Q: What is the target, and where does the binder sit?

A: It is an HPt domain-containing protein from Flavobacteriaceae, possibly just one domain of it. The site is mostly helical, with hydrophobic side chains among polar and charged ones. All structures and binding effects here are computed, and would need experiments to confirm them.

Q: The target sequence is: MSKGYSLKNVNELSGGDDEFVAVLVQTFLEEIPPDLDSMVQAVDSDNPQMAYQYAHKMKPNLQLFDIDLLTQIKQVEAWSKNNKAKEQIKPVLNDIVAAVNNAIEHLKEDFA

The starting 71-residue minibinder is: GVEGLRKKNLKKLEKVFKKYMAMPGVEDDASPIERLYAAGQRMIRNATTEKEAEDIVANAEKIMKLLMDLA

Predicted starting complex, target first:
């Protein structure tokens, strides 16, 4: 089973320094779970502006850990701008949640 | 000497830290920036070459910039 993340970009940015890597992992684990939850709640509450805000906010951390969700995140952003029914975005949202939770689980195992 | 390169680069790191801590809106990201500063200080205090200490400062600045761009 894939870990759902890689350290390629983290290592390029940090120069491979273990303490800087640890800070970036800690930042991800502190910020992404509440941001993901907020995005999901915004969709469920028909709040497209907040859904856009949290989807957009997560992009840099997802890209930093090489988590391949850019297409799906852009679909949430586009959905939020077009005032479409939430049922249309729920499959994409579920895919984001599954991939992010998988990466969180493996990051916790690898850095605990 | 070794103490000289460490003192020089600790001052550089402090300037970088103060730059980002003075930015509007930093309160949302202060904790990661404070942790990076502390980590950079520890690493510079153990550095044995000027290049090693300079790279630590440069990498810390890149990461602080990324963190502020997330805000």
């Amino acid at each position: 089973m894939s870990k759902g993340y890689s350290l390629k970009n983290v290592n390029e940015l940090s120069g491979g320094d273990d303490e800087f890597v640890a800070v970036l992992v800690q930042t991800f684990l502190e910020e992404i779970p509440p941001d993901l939850d907020s995005m999901v709640q915004a969709v469920d509450s028909d709040n497209p502006q907040m859904a856009y805000q949290y989807a957009h906010k997560m992009k840099p951390n997802l890209q930093l850990f090489d988590i391949d969700l850019l297409t799906q995140i852009k679909q949430v952003e586009a959905w939020s701008k077009n005032n479409k029914a939430k049922e249309q975005i729920k499959p994409v949202l579920n895919d984001i949640v599954a991939a992010v939770n998988n990466a969180i689980e493996h990051l916790k195992e690898d850095f605990a | 000497g070794v103490e000289g390169l460490r003192k020089k680069n600790l001052k550089k790191l402090e300037k970088v830290f103060k730059k980002y801590m003075a930015m509007p809106g930093v309160e949302d990201d202060a904790s990661p920036i404070e942790r990076l500063y502390a980590a950079g200080q520890r690493m510079i205090r153990n550095a044995t070459t000027e290049k090693e200490a300079e790279d630590i400062v440069a990498n810390a600045e890149k990461i602080m910039k990324l963190l502020m761009d997330l805000a």

The first round changes the binder's glycine 40 to isoleucine. What happens?

A: Gly40 only grazes the target's Phe20. The variant is expected to be a weaker binder, so the start remains the best design so far. No reliable pose emerges, leaving crowding only a guess.

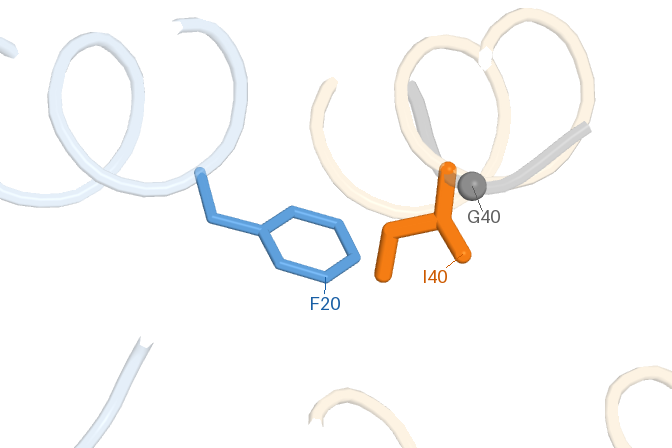
Glycine 40 to isoleucine, overlaid on the earlier pose, with the old side chain gray, the new one orange and the target's Phe20 blue. Each close-up shows one of several predicted models, with close polar atoms joined by dashes; the text counts only contacts that most of the models share.

Q: What about leucine 66 to phenylalanine?

A: Leu66, in the binder's third helix, rests against the target's Leu13 and Leu64. A much stronger binder is expected, and the change is kept. The ring also reaches the target's Leu24 and Pro60, probably filling this hydrophobic patch more fully.

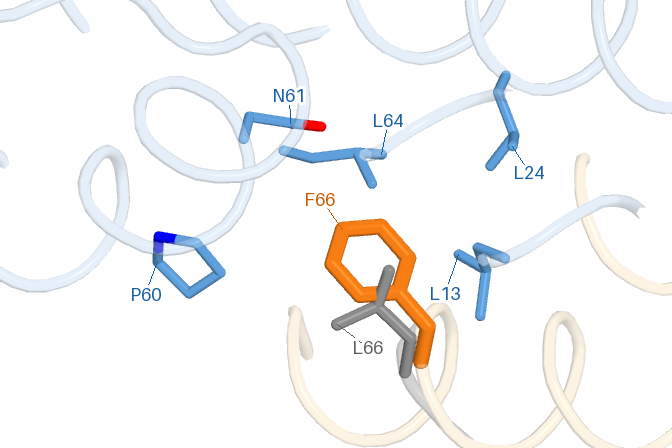
Leucine 66 to phenylalanine, with the target's Leu13, Leu24, Pro60 and Leu64.

Q: And proline 32 to valine?

A: Pro32, in the binder's second helix, lies against the target's Thr27. This is expected to be a stronger binder and becomes the best design so far. Valine keeps that contact, while the binder's Arg35 moves its hydrogen bond from the target's Gln26 to Thr27, and the binder's Asp29 no longer sits near the target's like-charged Glu31. Removing proline may let the helix settle more favorably.

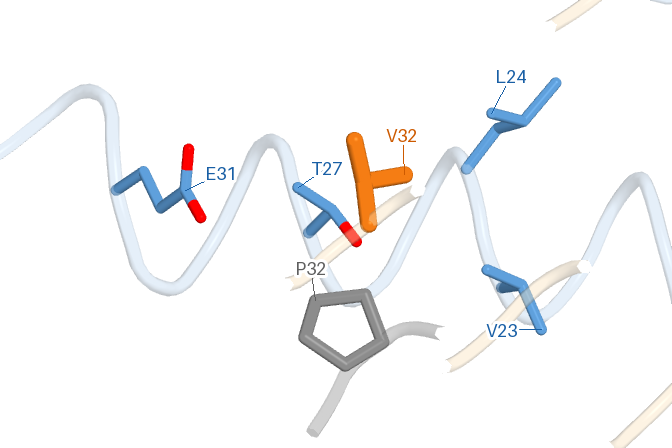
Proline 32 to valine, with the target's Val23, Leu24, Thr27 and Glu31.

Q: How does alanine 60 to valine fare?

A: Ala60 touches the target's Phe20. Valine is expected to make a much weaker binder, so alanine stays. The contact persists, but the binder's Arg35 and Leu36 lose the target's Val23, suggesting that extra bulk shifts the fit.

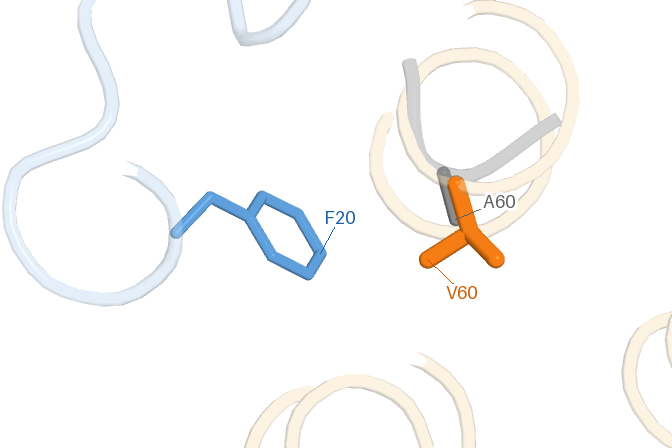
Alanine 60 to valine, beside the target's Phe20.

Q: What comes of lysine 62 to isoleucine?

A: Lys62 lies along the target's Leu13. The prediction is a much weaker binder, and the change is dropped. Isoleucine touches the same residue, so the contacts do not explain the loss.

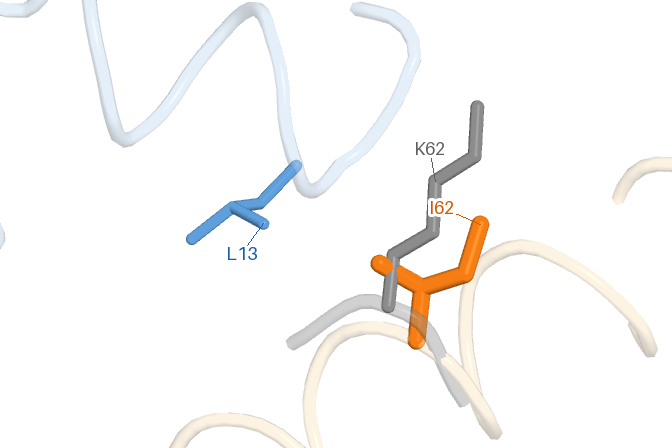
Lysine 62 to isoleucine, beside the target's Leu13.

Q: And aspartate 28 to tryptophan?

A: Asp28 sits against the target's Lys57. This variant is expected to be a much weaker binder and is set aside. Tryptophan meets the target's Pro60 instead, and the binder's Leu36 leaves the target's Phe20. Both the bulk and the loss of a negative charge near lysine may matter.

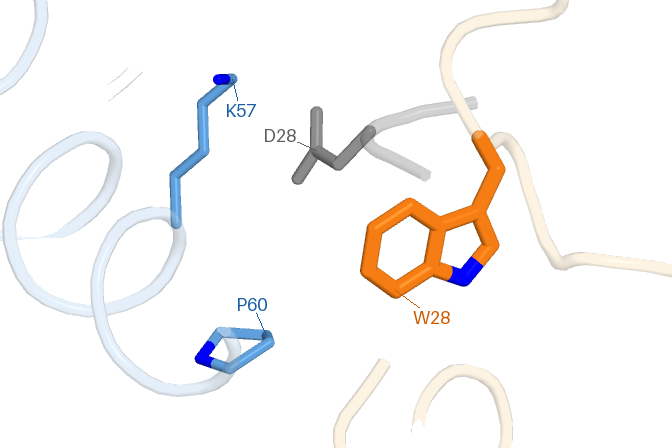
Aspartate 28 to tryptophan, with the target's Lys57 and Pro60.

Q: What does asparagine 59 to glutamine do?

A: Asn59 touches the target's Ser14 and Phe20, and hydrogen-bonds to its Asp17 and Ser14 backbone. Predicted binding is about the same, so asparagine stays. Glutamine keeps all but the Asp17 bond, which therefore seems dispensable.

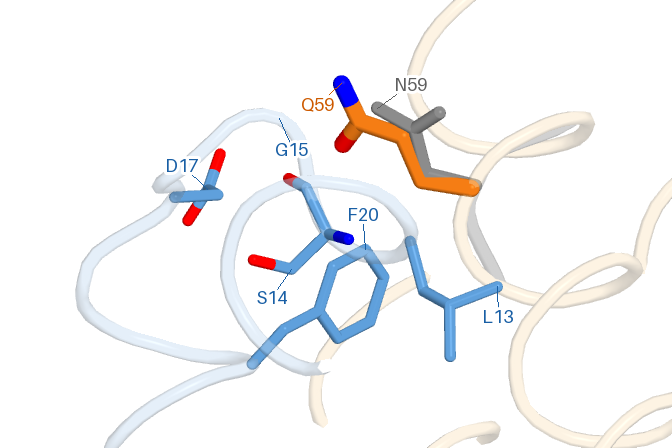
Asparagine 59 to glutamine, with the target's Ser14, Asp17 and Phe20.

Q: How about isoleucine 63 to threonine?

A: Ile63 nestles among the target's Leu13, Ser14, Phe20 and Leu24. A much weaker binder is expected, and isoleucine is retained. Threonine hydrogen-bonds to the Leu13 backbone but packs only against Leu24, apparently a poor trade for the lost hydrophobic contact.

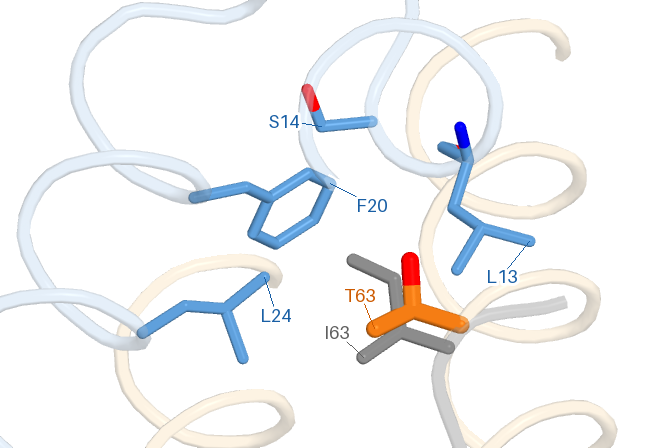
Isoleucine 63 to threonine, with the target's Leu13, Ser14, Phe20 and Leu24.

Q: This round takes phenylalanine 66 to valine. What follows?

A: In the best design so far, Phe66 contacts the target's Leu13, Gln63 and Leu64. Valine is expected to give a weaker binder, so the ring stays. Only the Leu13 contact survives, which fits a need for reach here.

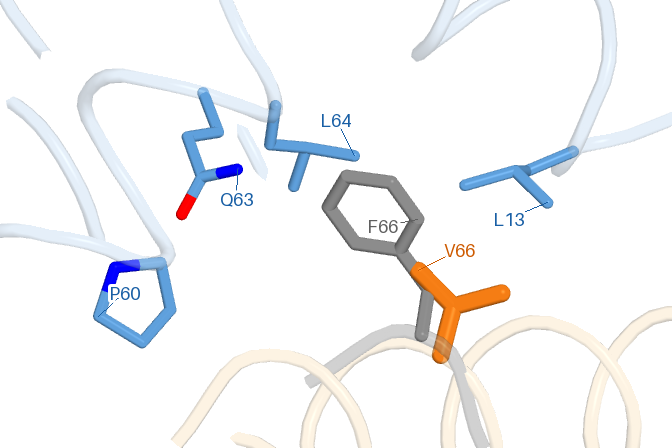
Phenylalanine 66 to valine, with the target's Leu13, Pro60, Gln63 and Leu64.

Q: And glycine 40 to tryptophan?

A: Gly40 has only that glancing contact with the target's Phe20. The result is expected to be a much weaker binder and is not kept. Tryptophan does lie against Phe20, but the binder's Arg35 loses the target's Val23 and Thr27. Together with isoleucine, this suggests there is little room.

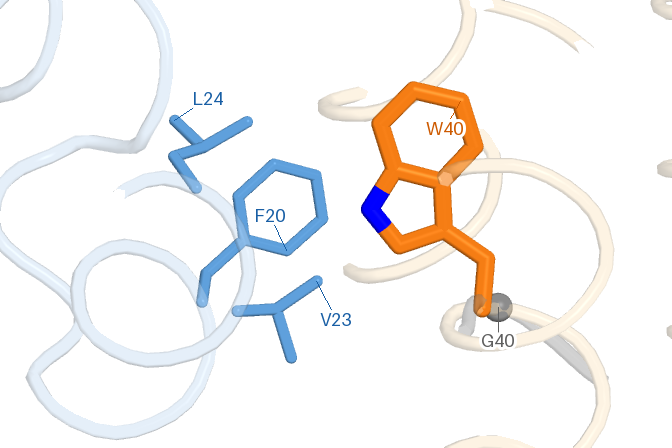
Glycine 40 to tryptophan, with the old binder overlaid on the new pose, near the target's Phe20, Val23 and Leu24.

Q: What about lysine 62 to glutamate?

A: Lys62 leans on the target's Leu13. A weaker binder is expected, so lysine remains. Glutamate hardly reaches Leu13, and its negative charge may be unwelcome near the target's Glu12.

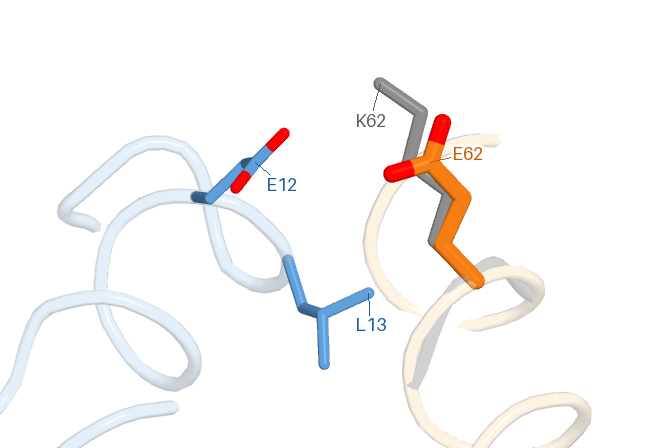
Lysine 62 to glutamate, with the target's Glu12 and Leu13.

Q: How does isoleucine 63 to glutamine turn out?

A: Ile63 contacts the target's Leu13, Ser14, Phe20 and Leu24. This is expected to be a much weaker binder and is discarded. Glutamine reaches the same residues, so the likely cost is burying a polar amide among mostly hydrophobic neighbors.

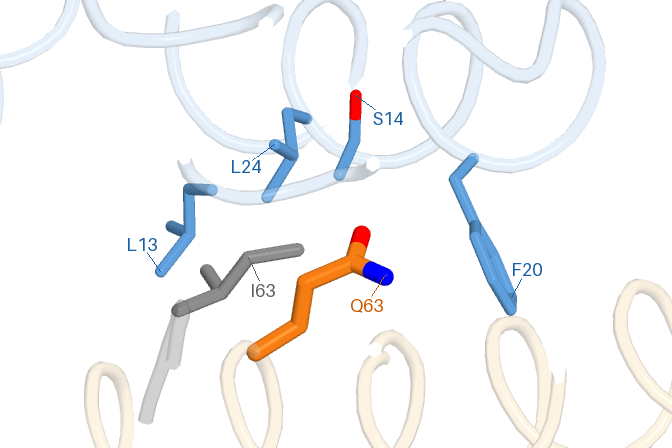
Isoleucine 63 to glutamine, with the target's Leu13, Ser14, Phe20 and Leu24.

Q: And serine 31 to tryptophan?

A: Ser31 just brushes the target's Glu31. The predictions point to a much weaker binder, so the change is dropped. Tryptophan lies against the target's Thr27, Glu30 and Glu31, hydrogen-bonding to the last. However, the binder's Asp28, Arg35 and Phe66 each lose a contact, so accommodating the ring may disturb the wider interface.

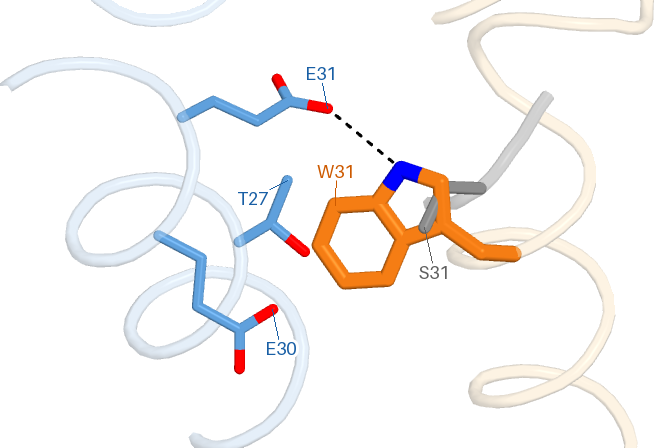
Serine 31 to tryptophan, with the target's Thr27, Glu30 and Glu31.

Q: What happens with leucine 36 to methionine?

A: Leu36 rests on the target's Phe20 and Val23. Methionine is expected to make a weaker binder, and leucine stays. It keeps both contacts and adds the target's Leu24, so contacts alone do not explain this. Holding a more flexible chain in place may carry a cost.

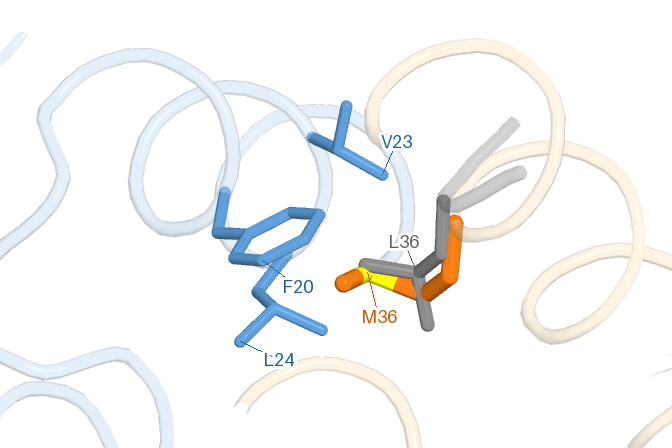
Leucine 36 to methionine, with the target's Phe20, Val23 and Leu24.

Q: And lysine 62 to arginine?

A: Lys62 again starts against the target's Leu13. Expected binding is essentially unchanged, and lysine is retained. Arginine keeps the contact and adds hydrogen bonds to the target's backbone at Glu12 and Leu13. Given isoleucine and glutamate, a long, positive side chain seems to be what counts.

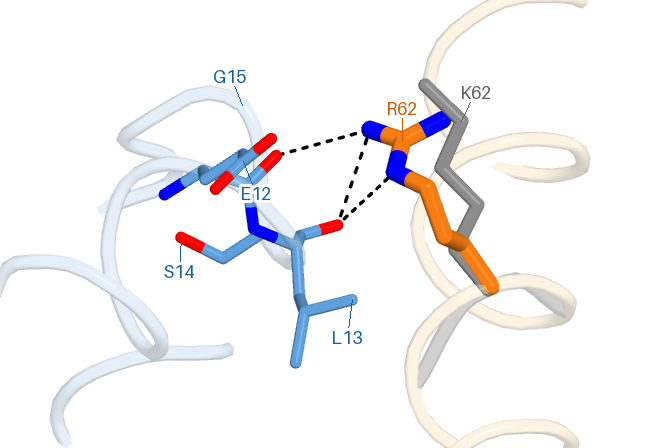
Lysine 62 to arginine, with the target's Glu12, Leu13, Ser14 and Gly15.

Q: What does arginine 42 to lysine do?

A: Arg42 forms a salt bridge with the target's Glu19. A comparable binder is expected, so arginine stays. Lysine preserves the bridge and packs against that glutamate, suggesting either positive residue serves.

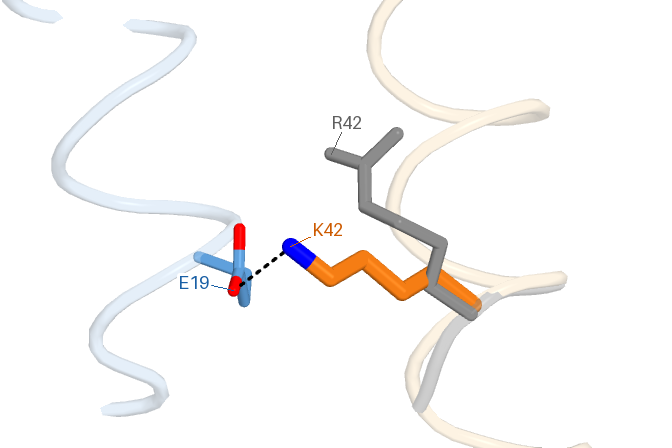
Arginine 42 to lysine, beside the target's Glu19.

Q: How about serine 31 to isoleucine?

A: Ser31 makes only faint contact with the target's Glu31. This is expected to be a stronger binder and becomes the best design so far. Isoleucine's contact is just as faint, leaving the gain unexplained by contacts. It may steady the local structure without tryptophan's bulk.

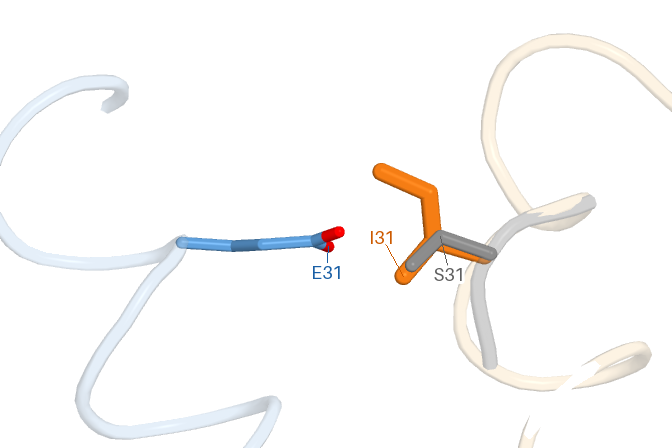
Serine 31 to isoleucine, beside the target's Glu31.

Q: And leucine 36 to valine?

A: Leu36 now touches the target's Phe20, Val23 and Leu24. Predicted binding stays about level, and leucine is kept. Valine retains only Phe20. As with methionine, touching more residues from here does not seem to help.

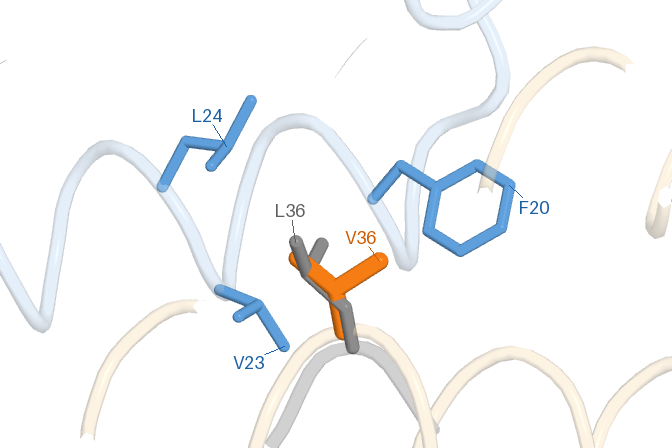
Leucine 36 to valine, with the target's Phe20, Val23 and Leu24.

Q: Which design is best overall?

A: The one combining leucine 66 to phenylalanine, proline 32 to valine and serine 31 to isoleucine. It is expected to be a much stronger binder than the start, and its interface is confidently predicted.

Its sequence is: GVEGLRKKNLKKLEKVFKKYMAMPGVEDDAIVIERLYAAGQRMIRNATTEKEAEDIVANAEKIMKFLMDLA

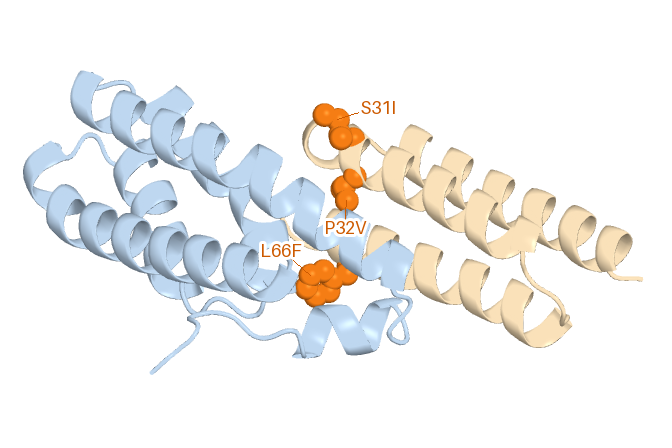
The whole final complex, with the target pale blue, the binder pale orange and the side chains that differ from the start as orange spheres.

Q: So what does this target want from a binder?

A: The predictions favor a closely fitted hydrophobic center. The binder's Leu36, Ala39, Met43, Ile56, Ala60 and Ile63 surround the target's Phe20, while an aromatic ring at binder position 66 covers the target's Leu13 and Leu64. Elsewhere on the binder, they favor valine at 32, isoleucine at 31, aspartate over tryptophan at 28, and a long, positive side chain at 62. Either arginine or lysine at 42 pairs with the target's Glu19, and the binder's Arg35 pairs with the target's Glu30.

They disfavor added bulk at binder positions 40 and 60, polar residues at 63, valine at 66, methionine at 36 and tryptophan at 31. Extra contacts or hydrogen bonds alone are no assurance of stronger predicted binding.